User: The target is a Nitrosopumilus output domain-containing protein from a Thermoprotei archaeon, possibly just one domain of it. The binder is a nanobody.

Target: MAKEKEDLREAVLKAIDYALQLFGESVYRVVYYYCEAKFNVKRDELTDPEKIVCLADCITEIFKGASSFLEEQIISSICRSLNVDRKTLPKGFKEALKKLTAYASGAKP

Starting nanobody: QVQLQESGGGLVQPGGSLRLSCAASGSTSSILLIGWYRQVPGKERELVATILSSGGTVFADSARGRFTISRGNAKNTVYLQMNNLKPEDTAVYYCWSLTEENLNRDTWGQGTQVTVSS

Computed backbone of the complex, before any changes:
Amino acid sequence: MAKEKEDLREAVLKAIDYALQLFGESVYRVVYYYCEAKFNVKRDELTDPEKIVCLADCITEIFKGASSFLEEQIISSICRSLNVDRKTLPKGFKEALKKLTAYASGAKP
Amino acid sequence: QVQLQESGGGLVQPGGSLRLSCAASGSTSSILLIGWYRQVPGKERELVATILSSGGTVFADSARGRFTISRGNAKNTVYLQMNNLKPEDTAVYYCWSLTEENLNRDTWGQGTQVTVSS
Repeated sequence: MAKEKEDLREAVLKAIDYALQLFGESVYRVVYYYCEAKFNVKRDELTDPEKIVCLADCITEIFKGASSFLEEQIISSICRSLNVDRKTLPKGFKEALKKLTAYASGAKP
Repeated sequence: QVQLQESGGGLVQPGGSLRLSCAASGSTSSILLIGWYRQVPGKERELVATILSSGGTVFADSARGRFTISRGNAKNTVYLQMNNLKPEDTAVYYCWSLTEENLNRDTWGQGTQVTVSS
């Protein structure tokens, strides 16, 4: 039980890493550094449904009109890792992230 | 396209300061991120600091607290103020940018040498 929950949380973090790295190492590093600088949220805290929304805010501020490309890759990557059908999630980026991280942490939405 | 030109490198003693400048030209309105990487010979380039179009700033751990990054009034020039320099800061410093149209293609300046030695 504890090991299985830890595996799902790690899967979410690795899925986010993968999605950001598709856009290059610079994108990957800047997103996490800015999340920490602006919200005092470290990468390993992003499995908390209440903190993952900070990632969404960082992406919007950094990438402006291009943020939708990163958003879709992040959601797709997490869904693939957790074997979740995207159609069962809210359409909004923050809402989908909260639901996916709540699922991975074993918390009810 | 965006072109980047660095200046301000040089030789400095430990504990000293330097200010690097980067002038951006070309399609500068599309810049999302502009900032600084550095490279020690034989190592990969590493992020030092960057500034967002919104004015938010990002620092790598090695730079936090010692370096500051800012834009000039015209917003096409970016400055890296480096204080309390250490021998470990010796590197070629590159201005770097990322544009909205080419998220996966970094733009690099030619580099400016910073040498910290006693």

What is the site like?

Reply: It is mostly helical, spanning target L22 to A37 and E61 to L70, with a loop at K64 and G65. Numbering is sequential along each chain, not by an antibody scheme. All structures and binding changes here are computed, not measured.

User: Binder L52 in CDR2 packs against target Y34, E61 and I62, and G56 grazes Y34. Is L52->F + G56->A predicted to hold the target more firmly than the starting design?

Reply: No, far less firmly. No reliable pose emerges, so the cause is uncertain, but both mutations add bulk where room may be limited.

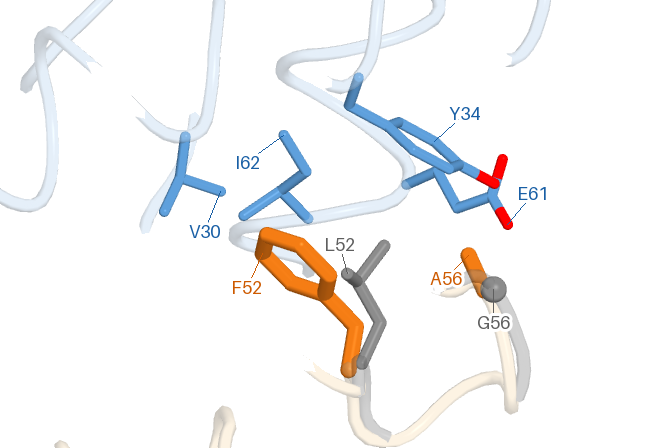
L52->F + G56->A overlaid on the earlier pose near target Y34, E61 and I62, with old side chains gray, new ones orange and target residues blue. These views use one predicted model apiece and draw its polar contacts as dashes; the text follows the consensus of the predictions, so the two can differ.

User: In CDR1, L32 contacts target F63 and K64, and L33 contacts V30 and I62. CDR2's V58 rests on target Y33 and Y34. Where does L32->Y + L33->V + V58->L land in the predictions?

Reply: Far below the start, with no convincing placement. Three hydrophobic contacts change shape together, so none can be singled out.

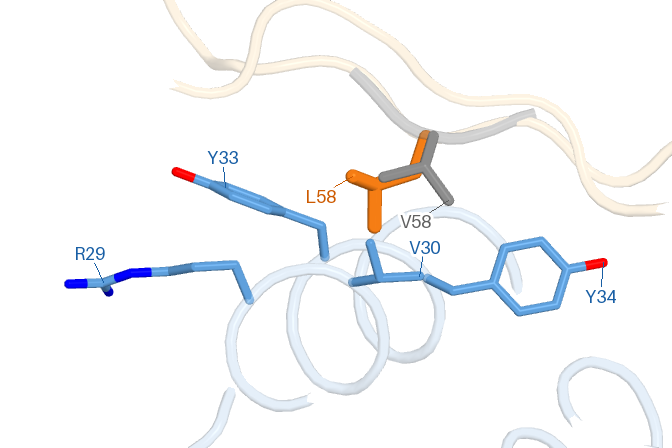
V58->L overlaid on the earlier pose beside target Y33 and Y34.

User: Binder S54 hydrogen-bonds to target E61. True or false: changing it and two packing leucines, with L32->A + L52->N + S54->R, lowers predicted binding.

Reply: True, sharply, and the pose is unresolved. Trading leucines for small or polar residues probably sacrifices hydrophobic packing.

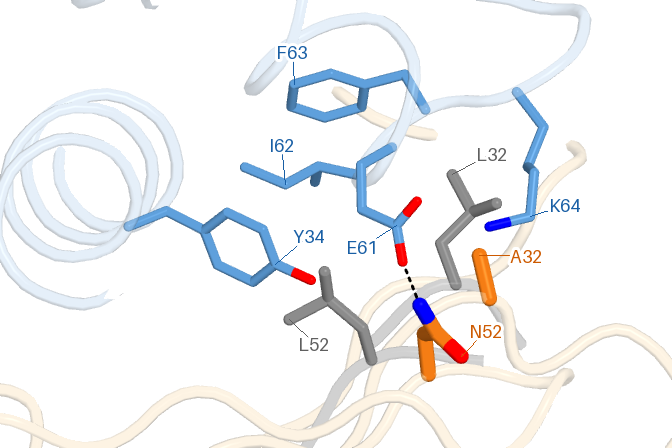
L52->N and L32->A with target Y34, I62, F63 and K64.

User: In CDR3, L98 brushes target V27 and F63, and D106 hydrogen-bonds to S26. Tell me whether S54->R + L98->F + D106->H affects predicted binding.

Reply: It seems to: binding weakens. F98 packs against target F23, V27 and F63, and H106 bonds to F23's backbone, but binder L103 leaves F63. R54 lies against target K64 instead of bonding to E61, perhaps bringing like charges too close.

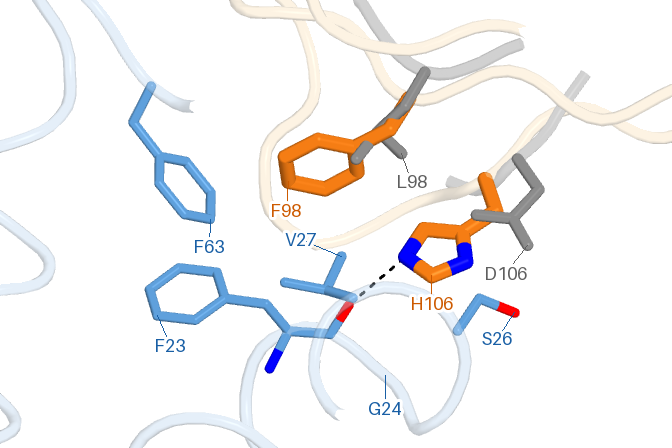
L98->F and D106->H near target F23, G24, V27 and F63.

User: Binder T57 skims target Y34 and A37, while E100 skims G65 and A66. If built, would T57->S + E100->P be expected to beat the starting design?

Reply: Probably not; it falls far short, with no dependable pose. Such light contacts don't explain that, though proline might distort CDR3.

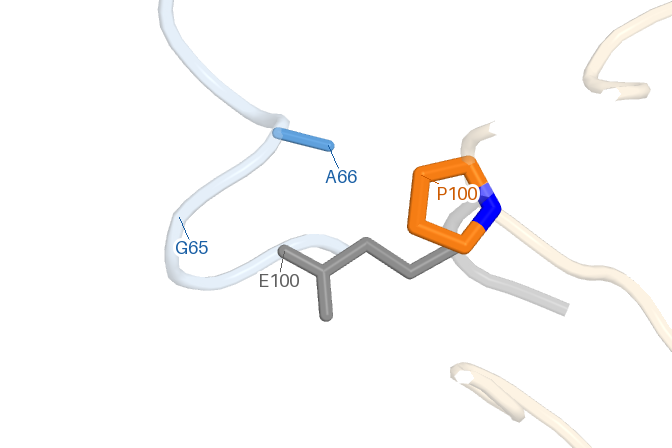
E100->P beside target G65 and A66.

User: What does L52->M + D106->T, replacing the leucine against target Y34, E61 and I62 and the aspartate bonded to S26, do to the complex's predicted strength?

Reply: It weakens it. M52 keeps target Y34 and I62, but T106 only grazes S26, and binder S54 loses its bond to E61. The two missing hydrogen bonds may outweigh small packing gains elsewhere.

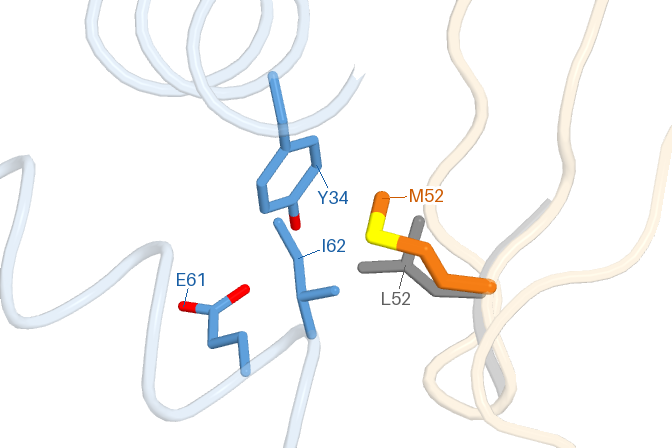
L52->M among target Y34, E61 and I62.

User: Binder L33 sits on target V30 and I62, and T50 also meets V30. I'm curious whether L33->Y + T50->V gives a firmer predicted hold.

Reply: Yes, firmer, and this becomes the best design so far. Binder Y33 keeps both contacts, while V50 only brushes V30. Binder W96 gains target V30 and L103 gains F69, though L52 slips off E61. The larger ring may fill this hydrophobic patch better, but the two mutations aren't tested separately.

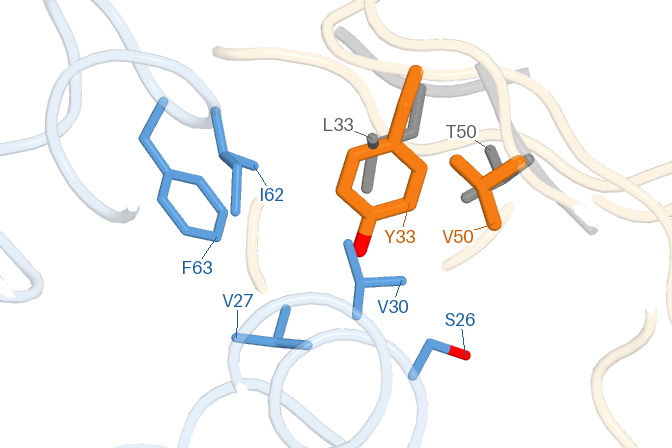
L33->Y and T50->V near target S26, V30 and I62.

User: Binder S53 hydrogen-bonds to target K64, L98 lightly touches V27 and F63, and D106 bonds to S26. Where does adding S53->A + L98->M + D106->L land relative to the best design so far?

Reply: Above it in the predictions, so all three carry forward. A53 and M98 make only faint contacts, and L106 packs against target S26. Binder Y33 now hydrogen-bonds to S26 and reaches F63, while W96 and N104 lose some packing. Removing the aspartate may free S26 to pair with the tyrosine.

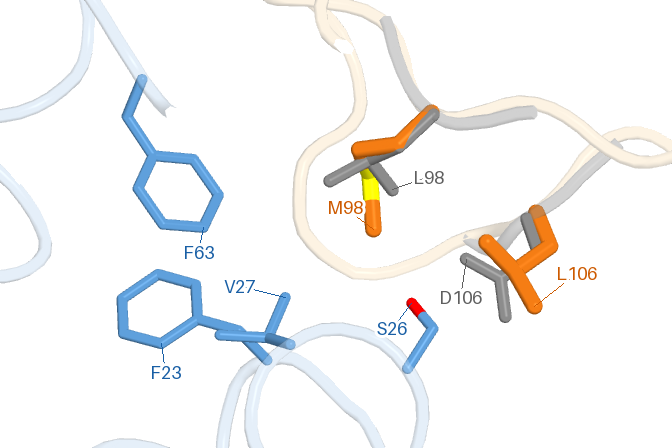
L98->M and D106->L near target F23, S26 and V27.

User: Binder W96 and L106 both press against target S26. True or false: W96->K + L106->N is predicted to bind less tightly than the best design so far.

Reply: True. K96 hydrogen-bonds to S26, but N106 makes no lasting contact, and binder Y33 loses target S26 and F63. Lysine may compete with the tyrosine while offering less nonpolar surface than tryptophan.

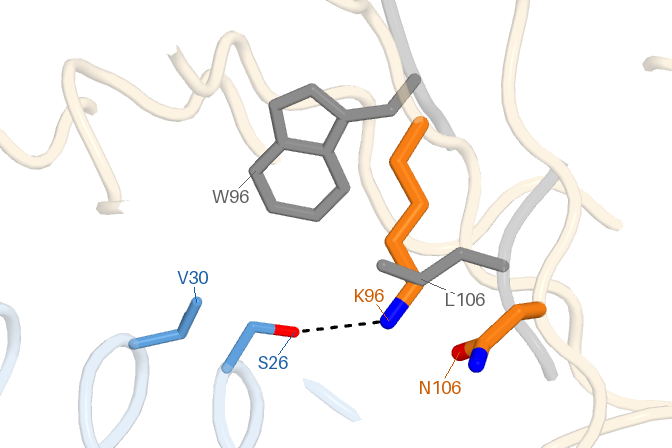
W96->K and L106->N by target S26 and V30.

User: Binder V58 lies on target Y33 and Y34, E100 skims G65 and A66, and L103 nestles among F23, F63, A66 and F69. Tell me whether V58->A + E100->M + L103->F affects predicted binding.

Reply: It seems to: binding weakens greatly, and no trustworthy pose remains. Alanine may cover the target's tyrosines poorly, or phenylalanine may crowd the aromatic cluster.

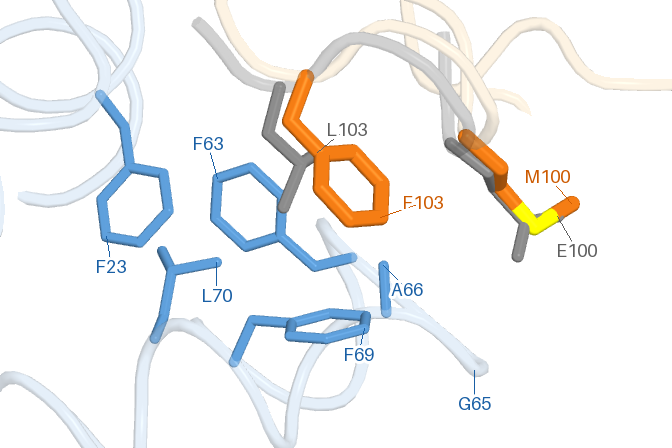
L103->F and E100->M overlaid on the earlier pose near target F23, F63, A66 and F69.

User: Binder Y33 bonds to target S26 and packs against V30, I62 and F63. A53 grazes K64, and M98 grazes F23, S26 and V27. Would Y33->L + A53->S + M98->F be expected to beat the best design so far?

Reply: Probably not; it falls far short. S53 regains its bond to target K64 and F98 packs well, but L33 holds only V30 and I62. Binder L106 leaves S26, and L103 leaves F63, as it did with the earlier F98. That ring may displace useful packing.

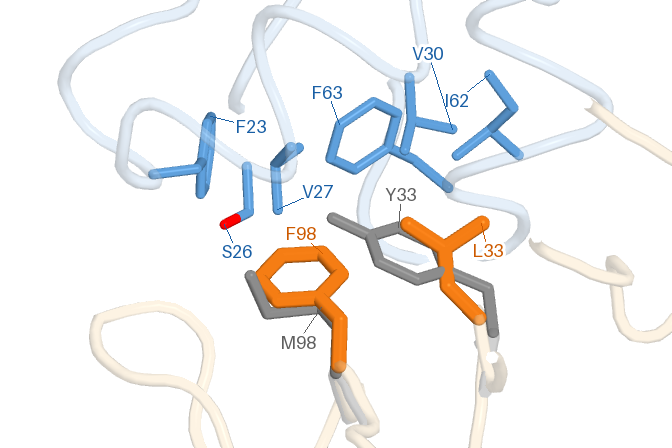
Y33->L and M98->F with target F23, V30, I62 and F63.

User: What does Y33->F + T57->L + V58->Q do to predicted strength? It replaces the tyrosine bonded to target S26, the threonine skimming Y34 and A37, and the valine on target Y33 and Y34.

Reply: It weakens the complex severely, leaving the pose uncertain. Phenylalanine lacks the bonding hydroxyl, and polar glutamine may suit the target's rings less than valine does.

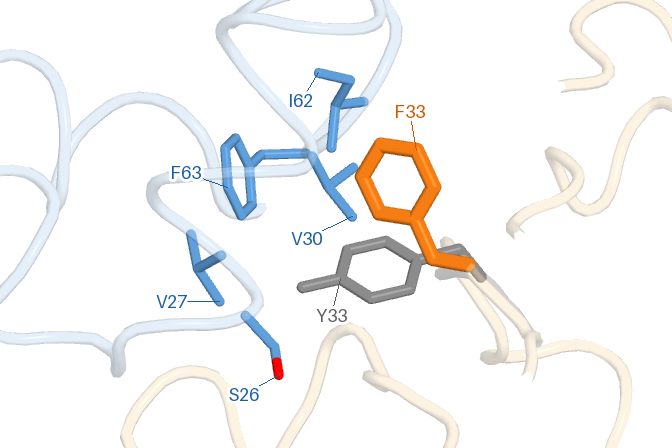
Y33->F near target S26, V30, I62 and F63.

User: Binder L32 rests on target F63 and K64, M98 lightly meets S26 and its neighbors, and L103 sits in the aromatic cluster. Does L32->W + M98->N + L103->Y hold the target more firmly in the model?

Reply: No, less firmly. W32 contacts target F63 and A66, and N98 stays peripheral. Y103 keeps only F23, suggesting that a rigid ring fits this hollow less well than leucine.

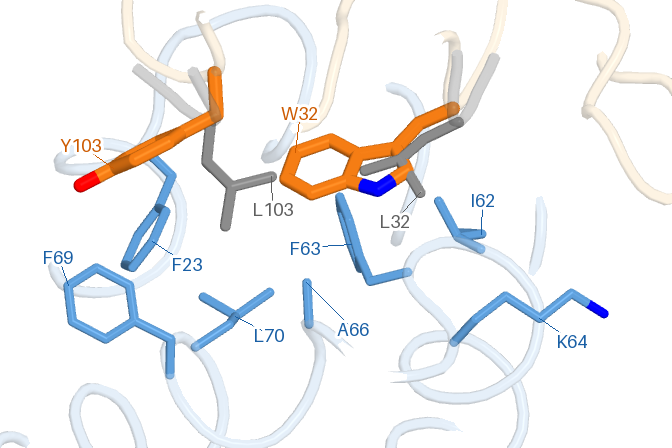
L103->Y and L32->W around target F23, F63, A66 and F69.

User: Binder Y33 bridges target S26 and the hydrophobic patch, E100 brushes G65 and A66, and N104 brushes L22 and F23. Where does Y33->L + E100->A + N104->L land?

Reply: Below the best design so far, by prediction. L104 packs against target F23 and A100 skims A66, but L33 hardly reaches V30 and I62, and binder V50 and L106 lose packing. A gain at the rim apparently can't offset a looser center.

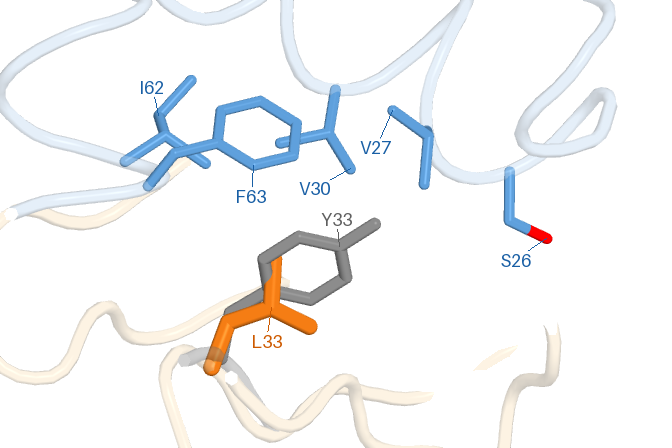
Y33->L beside target S26, V30 and I62.

User: Binder L52 contacts target Y34, E61 and I62, S54 bonds to E61, and L106 covers S26. True or false: L52->A + S54->T + L106->R lowers predicted binding.

Reply: True, by a wide margin, with no credible pose. Alanine could leave a cavity, and arginine puts a charge where leucine packed.

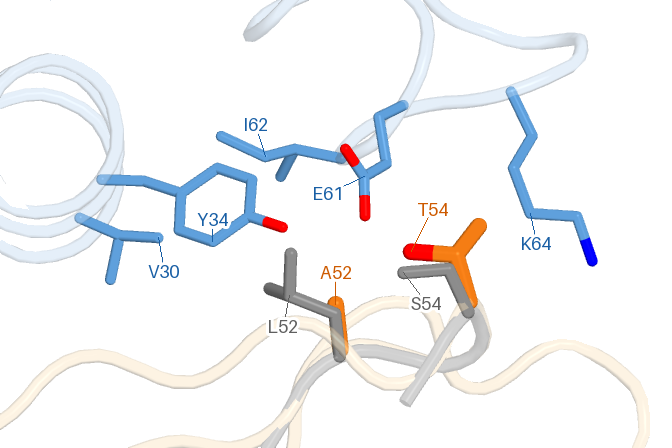
L52->A and S54->T overlaid on the earlier pose near target Y34, E61 and I62.

User: Tell me whether L32->V + S54->K, altering the contacts with target F63, K64 and E61, affects predicted binding.

Reply: It seems to: binding drops steeply, and the model settles on no pose. Lysine might look like a partner for target E61, but K64 is nearby, and valine has less reach than leucine. Either could matter.

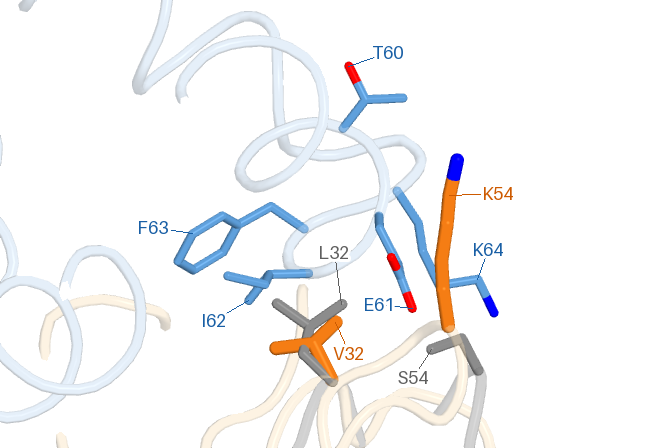
L32->V and S54->K overlaid on the earlier pose near target E61, F63 and K64.

User: Binder G56 grazes target Y34 and E61, F59 grazes target Y33, and the binder's own Y33 bonds to S26. Would Y33->F + G56->I + F59->L be expected to beat the best design so far?

Reply: Probably not; it trails badly and has no clear placement. Besides the lost hydroxyl, replacing glycine may strain CDR2, which would also fit the earlier G56->A candidate.

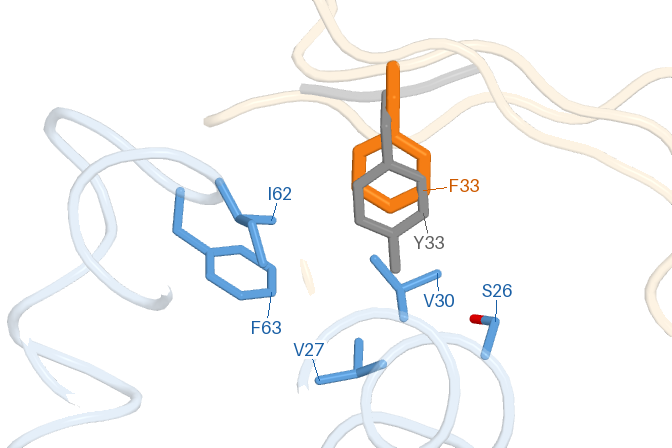
Y33->F with target S26, V30, I62 and F63.

User: Binder Y33 and W96 both meet target S26, and F59 lightly touches target Y33. What does Y33->L + F59->W + W96->Y do to predicted strength?

Reply: It weakens the complex. Y96 bonds to and packs against target S26, and W59 remains marginal. L33 keeps only V30, which binder V50 loses. Supplying a hydroxyl from elsewhere apparently doesn't replace the tyrosine's packing.

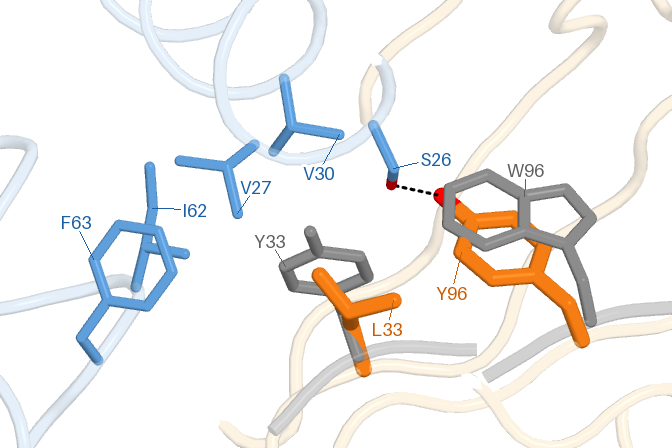
Y33->L and W96->Y near target S26, V30 and I62.

User: Binder Y33 bonds to target S26 and L106 packs against it. I'm curious whether Y33->F + L106->D gives a firmer predicted hold.

Reply: No, less firm. D106 and the binder's framework Y37 both bond to S26, but F33 packs only against target I62, and V50 leaves V30. The hydroxyl may help seat the ring, although the returning aspartate could share the blame.

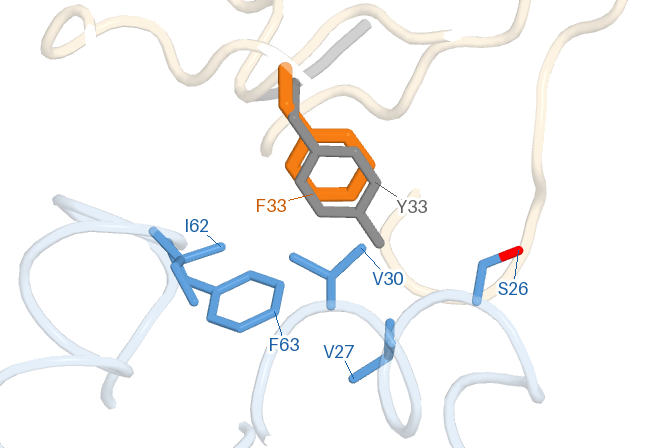
Y33->F beside target S26, V30 and I62.

User: Which design is best overall?

Reply: The one carrying L33->Y + T50->V + S53->A + L98->M + D106->L. It is predicted to bind far better than the start, with moderate confidence in its interface.

Final nanobody: QVQLQESGGGLVQPGGSLRLSCAASGSTSSILYIGWYRQVPGKERELVAVILASGGTVFADSARGRFTISRGNAKNTVYLQMNNLKPEDTAVYYCWSMTEENLNRLTWGQGTQVTVSS

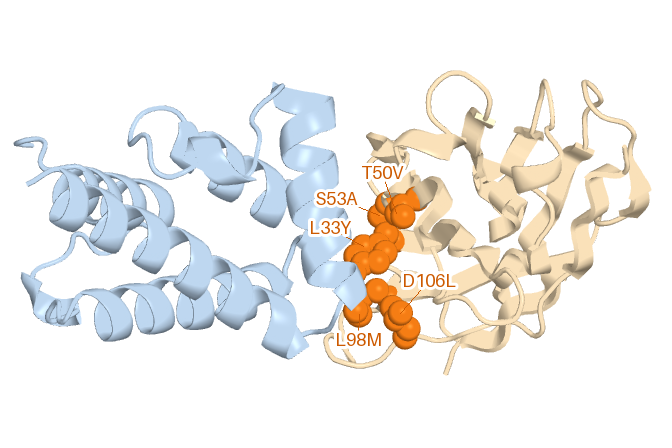
The whole final complex, with the target pale blue, the binder pale orange and side chains that differ from the start as orange spheres.

User: What does this target want from a binder?

Reply: The predictions favor broad hydrophobic packing with a few well-placed hydroxyls. Tyrosine at binder position 33 bonds to target S26 while covering V30, I62 and F63; every candidate replacing it fares worse, though always alongside other mutations. W96 and L106 supply nonpolar surface around target S26, and V50 meets V30.

Medium aliphatic side chains suit the surrounding patches: binder L32 on target F63 and K64, L52 on Y34, E61 and I62, V58 on target Y33 and Y34, and L103 among F23, F63, A66 and F69. A small serine at binder 54 pairs with target E61.

The predictions discourage long positive side chains at binder 54, aromatic rings at 98 or 103, resizing 32 or 52, and replacing G56, although these lessons all come from combined mutations. They also discourage adding a hydrogen bond at the cost of central packing.